A leucine on one of the target's helices offers a nonpolar foothold at this site, next to a strand that carries valine, leucine and arginine. The target is a DUF2188 domain-containing protein from Pseudomonadaceae, and the binder is a nanobody, numbered sequentially along its chain.

Target sequence: MDKYHVNPTPMGWELTDQQSQETVLRTLTKDEMFTGLDSLMEGKTASVEVYDRHGTLEEERPYPGSSHPVSTR

Starting nanobody: QVQLQESGGGLVQPGGSLRLSCAASGLTGRYYIMSWYRQAPGKERELVATTISDSSYTQYADSVKGRFTISRDNAKNTVSLQMNSLKPEDTAVYYCNLKEITGGTVSDYWGQGTQVTVSS

Predicted structure:
Amino acid sequence: MDKYHVNPTPMGWELTDQQSQETVLRTLTKDEMFTGLDSLMEGKTASVEVYDRHGTLEEERPYPGSSHPVSTR
Amino acid sequence: QVQLQESGGGLVQPGGSLRLSCAASGLTGRYYIMSWYRQAPGKERELVATTISDSSYTQYADSVKGRFTISRDNAKNTVSLQMNSLKPEDTAVYYCNLKEITGGTVSDYWGQGTQVTVSS
């Protein structure tokens, strides 16, 4: 499974491929980062870990996006 | 309005090479994803290769790895696909795709397609 990190930077945000350590995408805003991320991950199986400005893992986003089936059992 | 102009398709023999180009005009966003897709008769459209604005990152379909190379000319907003060692199964209409990202919105643009035929 492919792994990626989203980190804040002094200039904005960056998405990095964890196997190659290549920078995939840089944006000024978080909204642009997540919009670009969703577009790039279409059809992929991957895990994206999002970090805050303190270096703490804030969120993990699976792709394809986990269903949140509104299943009430 | 973003416009995409493809060129470079044609008829070649197996083992031959072609270079496709896609020129984008009217870009207003900073972030965009440029890709090549292809669709063979009777098959679903498939992603071939992707490059991203201001990045050296590229992705390829497994079926074309090692044979096709995507590249970008930043000054001209042009993406190219070098196709080497072509096989009959590469025969398809090739489409340029651009996804322009502005804020939380994506705008999706397509070229008209260029035919690639690999045949004896």

Every structure here is modelled, and every effect on binding is calculated rather than measured.

What happens when binder Y57, in CDR2, takes the mutation Y57W? The candidate is predicted to bind more tightly and becomes the working design. The tyrosine lies against target D17, E22 and V24 and hydrogen-bonds to D17. Tryptophan gives up E22 but keeps the rest and reaches target Y4 and L40, so its larger ring probably covers more nonpolar surface.

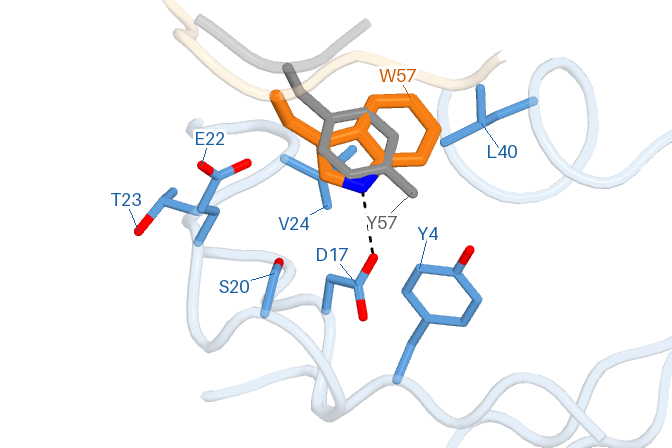
Y57W near target Y4, D17, V24 and L40, with the old side chain gray, the new one orange and target residues blue. Dashes in these pictures mark polar contacts in a single prediction; the text follows the consensus of the predictions, so the two can differ.

How does W57N fare at the same position? Predicted binding is far weaker, and W57 stays. The candidate has no reliable docked structure to inspect, but a small, polar asparagine is unlikely to cover target Y4, V24 and L40 as the ring does.

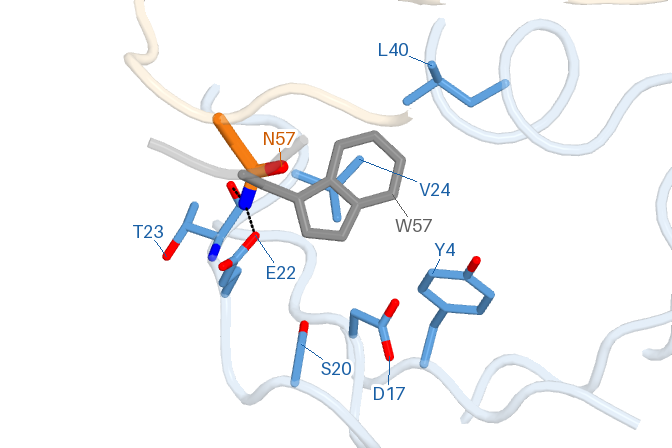
W57N with target Y4, D17, V24 and L40.

What does Y31T do in CDR1? This candidate is predicted to bind more weakly and is set aside. The tyrosine rests on target T27 and E32 and hydrogen-bonds to the backbone of L28, whereas threonine only grazes L25 and R26. Binder I101 also loses touch with target T35. In this setting, a new hydrogen bond from binder S56 to target E22 apparently does not make up the difference.

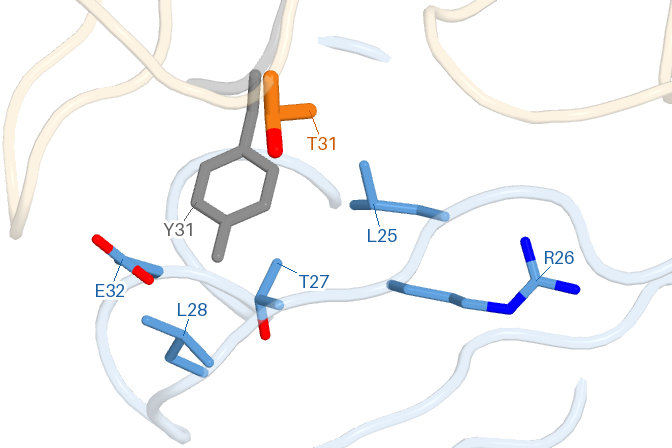
Y31T beside target L25 through L28 and E32.

What follows from pairing I52V with S55T in CDR2? Together they give tighter predicted binding, and both join the working design. Valine keeps the isoleucine's contacts with target V24 and L40. Serine hydrogen-bonds to the backbone of target T23 and V24; threonine retains the V24 bond and nestles against both residues. Its extra methyl group may help, though neither mutation is tested alone.

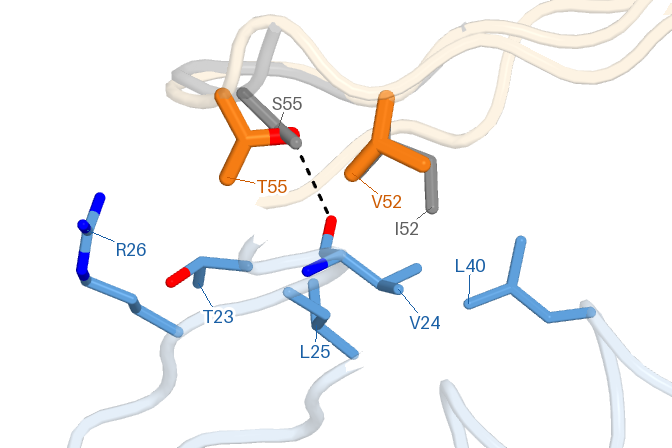
I52V and S55T with target T23 through R26 and L40.

How does the interface respond to Q59E in CDR2? The prediction is for weaker binding, so glutamine remains. Its hydrogen bond to target K44 becomes a salt bridge, but the glutamate also sits near the negatively charged target D2, and binder W57 loses its bond to target D17. Repulsion may offset the new attraction in this pose.

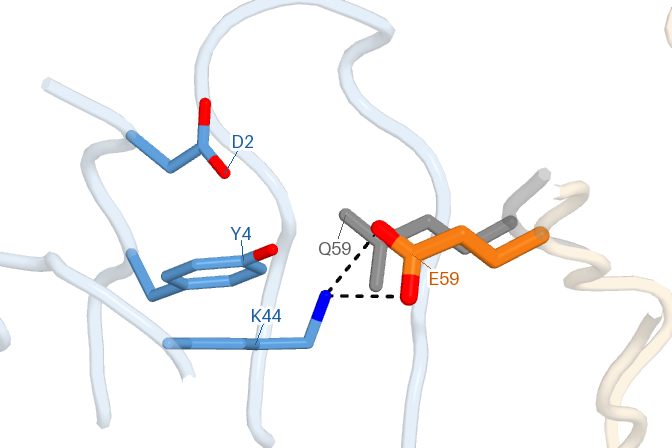
Q59E with target D2, Y4 and K44.

What is the effect of D54P, also in CDR2? The candidate is expected to bind more tightly, and proline is carried forward. The aspartate only brushes target R26, and proline makes no lasting contact. Elsewhere, binder Y31 gains contact with target L25, and binder Q59 hydrogen-bonds to target Y4. The benefit may be indirect, perhaps through the shape of the loop.

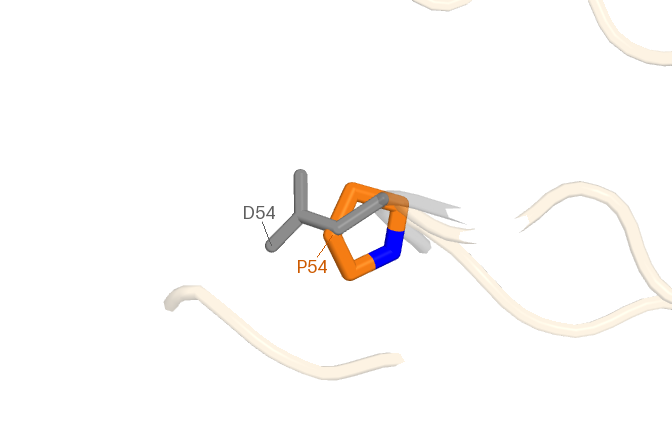
D54P, with no target residue close enough to be drawn.

What if I33W in CDR1 accompanies T55S? The pair is predicted to bind far more weakly and is dropped. In the working design, I33 meets target S39 and L40, while T55 lies along T23, V24 and L25. The candidate cannot be placed with confidence. Tryptophan may crowd the helix and serine may cover less of the strand, but their effects cannot be separated.

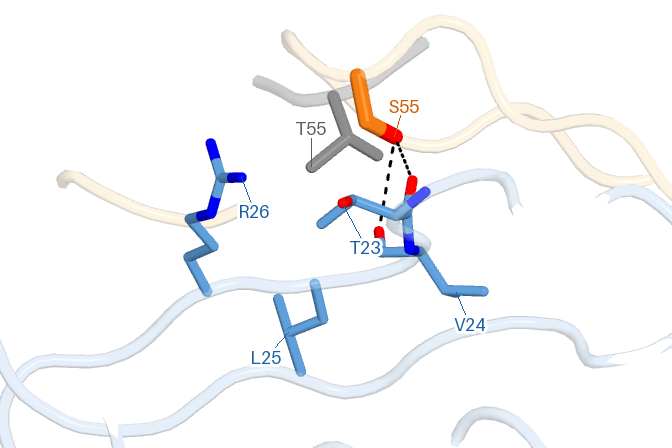
T55S beside target T23 through R26.

How do Y31K and the CDR3 mutation T105E act together? Modelled binding becomes much weaker, and neither is kept. Y31 contacts target L25, T27, L28 and E32, while T105 just skims T35. With no dependable pose, the cause is uncertain: both mutations add charge, and the glutamate may be poorly suited to a helix that already carries D31 and E32.

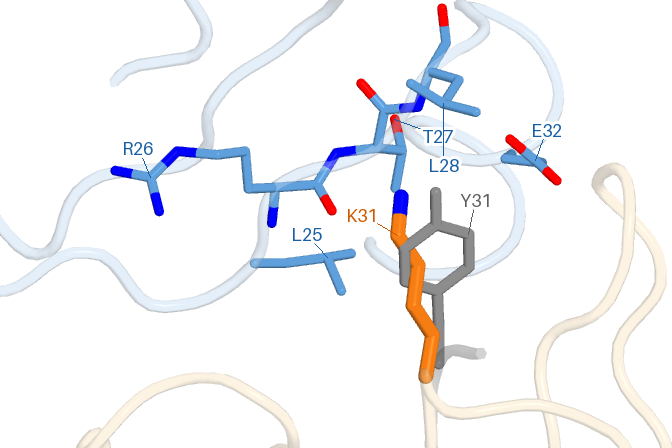
Y31K laid onto the earlier design's pose, with target L25 through L28 and E32.

What comes of combining Y31T with P54T? This combination is predicted to bind more tightly and becomes the working design. T31 again trades the tyrosine's firm contacts for glancing ones. T54, unlike proline, settles against target R26 and forms hydrogen bonds with it, including to its backbone. Binder T55 also reaches R26, binder V52 shifts from target V24 to L25, and binder W57 loses its bond to target D17. Since Y31T alone was unfavorable earlier, the new hold on the strand is the likelier source of the gain, although P54T is not tested by itself.

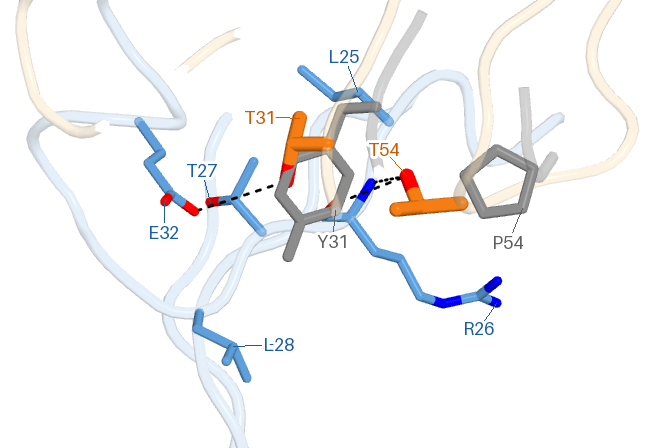
Y31T and P54T with target L25 through L28 and E32.

Where does T54E lead? It leads to weaker predicted binding, so T54 stays. Glutamate keeps a hydrogen bond from its own backbone to target R26, but loses the threonine's close fit and its bond to the R26 backbone. Binder T55 also loses its bond to target T23. No salt bridge appears despite the opposite charges, suggesting that a short hydroxyl-bearing side chain fits better here.

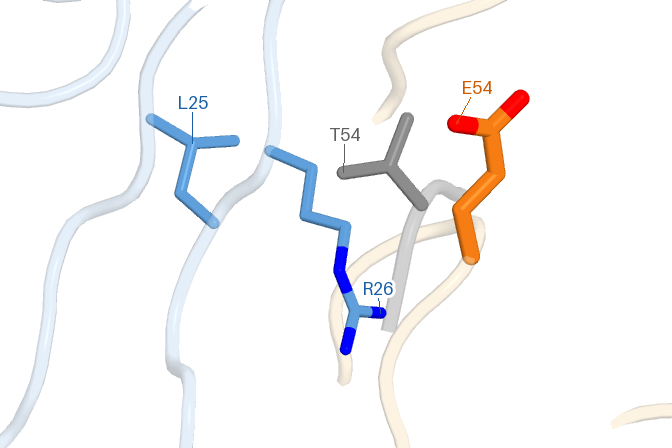
T54E next to target L25 and R26.

What does W57L change? The candidate is computed to bind far more weakly, and tryptophan is retained. W57 now spans target E22, V24 and L40, whereas leucine reaches only V24. Taken with the tyrosine and asparagine results, this suggests that the position needs a broad ring, and that nonpolar character alone is not enough.

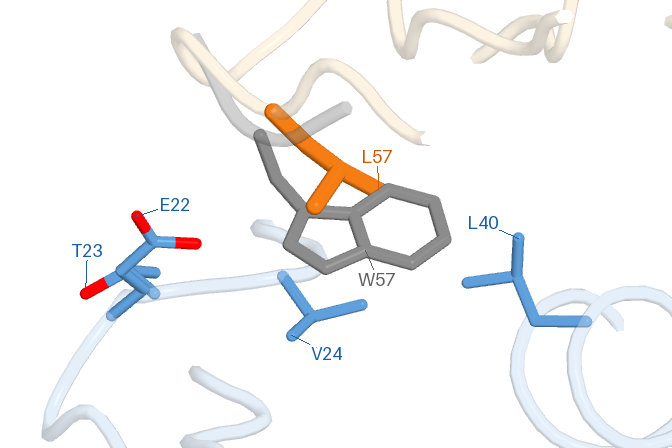
W57L with target E22, T23, V24 and L40.

What happens with R30S in CDR1 alongside T55R? Much weaker binding is predicted, and the working design stands. Serine gives up the contact between binder R30 and target L28. R55 still touches target T23 and V24, but loses the threonine's backbone hydrogen bonds and brings a positive charge near target R26. Binder T54 loosens its hold on R26 as well. Disruption along the strand is a plausible cause, though R30S may contribute.

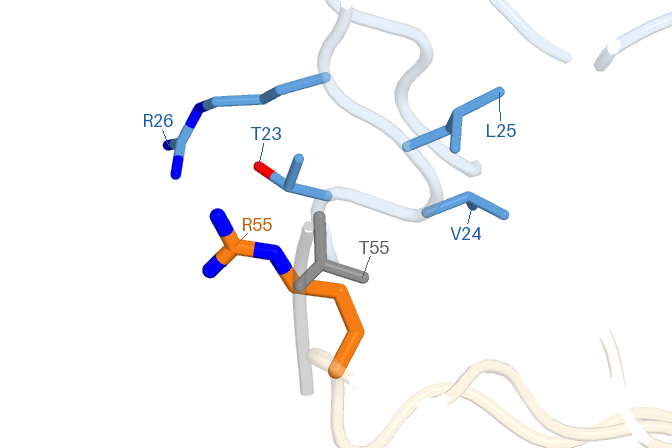
T55R beside target T23 through R26.

How does V52F affect the design? It is predicted to bind far more weakly and is not adopted. Valine sits against target L25 and L40, and the phenylalanine candidate yields no trustworthy pose. Because both valine and isoleucine fit at this position, the rigid ring is probably too bulky for the space between strand and helix.

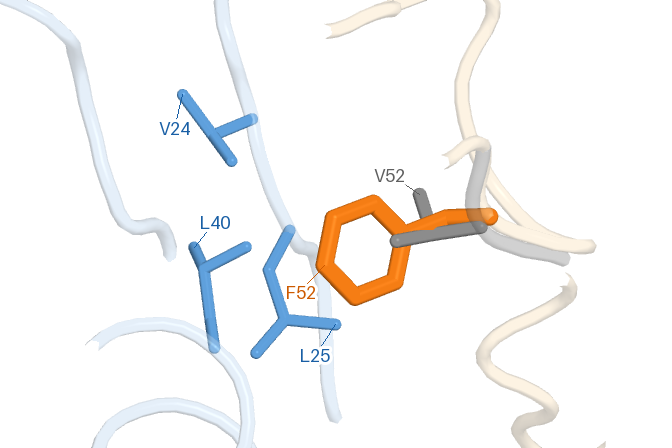
V52F with target V24, L25 and L40.

What about G29S in CDR1 together with Q59E? Predicted binding tightens, and both mutations enter the working design. Position 29 has no consistent target contact as either glycine or serine. E59 again replaces a hydrogen bond to target K44 with a salt bridge, this time without a close approach to D2. That difference may explain the contrast with the earlier Q59E candidate, but an indirect effect of S29 is also possible.

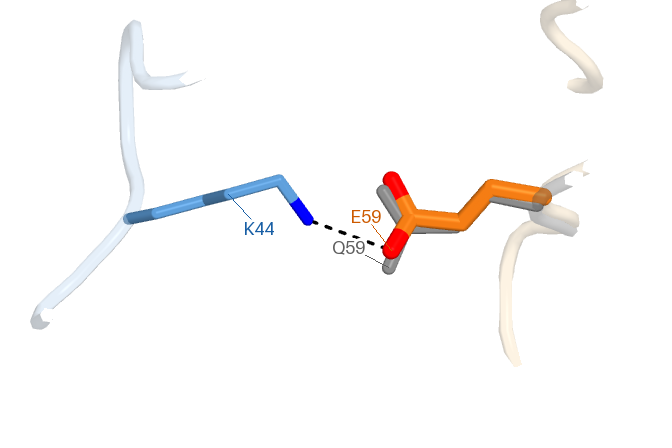
Q59E with target K44.

What does T102V do in CDR3? Predicted binding is essentially unchanged, and threonine stays. It only grazes target E32, and the similarly sized valine makes no regular contact, so this side chain seems to contribute little.

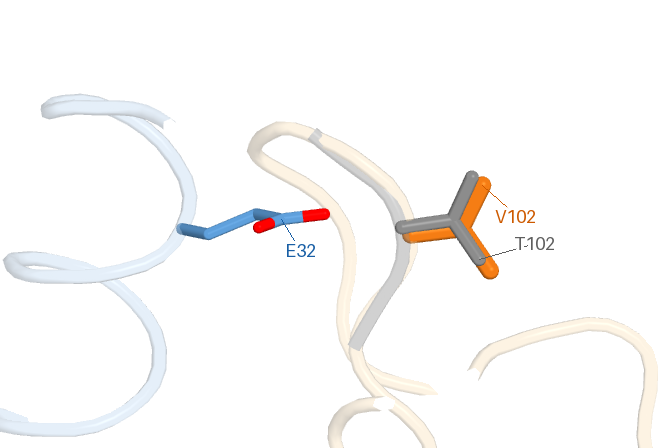
T102V near target E32.

How does V52A fare when paired with G104V in CDR3? The candidate is expected to bind much more weakly, and both mutations are discarded. Alanine only skims target V24 and L25, losing the valine's fit against L25 and L40. V104 touches target D31 but lacks the glycine's backbone hydrogen bond to T35. Binder T54 and T55 also lose their close contact with target R26. Either mutation, or both, could be responsible.

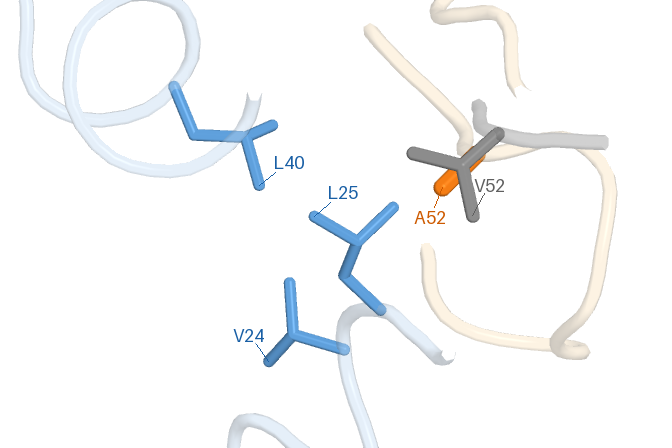
V52A with target V24, L25 and L40.

The best design overall is the one reached with G29S and Q59E. Relative to the start it carries G29S, Y31T, I52V, D54T, S55T, Y57W and Q59E, and it is predicted to bind far more tightly, with a confidently modelled interface.

Final nanobody: QVQLQESGGGLVQPGGSLRLSCAASGLTSRTYIMSWYRQAPGKERELVATTVSTTSWTEYADSVKGRFTISRDNAKNTVSLQMNSLKPEDTAVYYCNLKEITGGTVSDYWGQGTQVTVSS

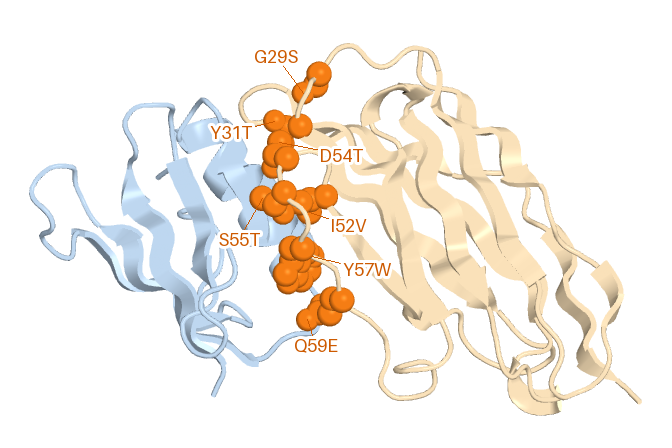
The final complex, with the target pale blue, the binder pale orange and side chains that differ from the start as orange spheres.

The predictions favor a binder whose CDR2 covers target V24, L25 and L40 and hydrogen-bonds to the backbone from T23 to R26. That calls for tryptophan at binder position 57, a medium-sized branched side chain such as valine at 52, and threonines at 54 and 55. Binder I33 adds contact with target L40, while in CDR3, I101, V106 and the backbones of G103 and G104 hold the helix at target E32 and T35. Glutamate at binder position 59 can pair with target K44, apparently best when it stays clear of D2, and the tyrosine at 31 seems dispensable once T54 is present.

The predictions disfavor smaller side chains at binder position 57, phenylalanine at 52, and glutamate in place of T54. Tryptophan at 33, arginine at 55, alanine at 52 and valine at 104 also deserve caution, as do lysine at 31 and glutamate at 105, though each appears only alongside another mutation.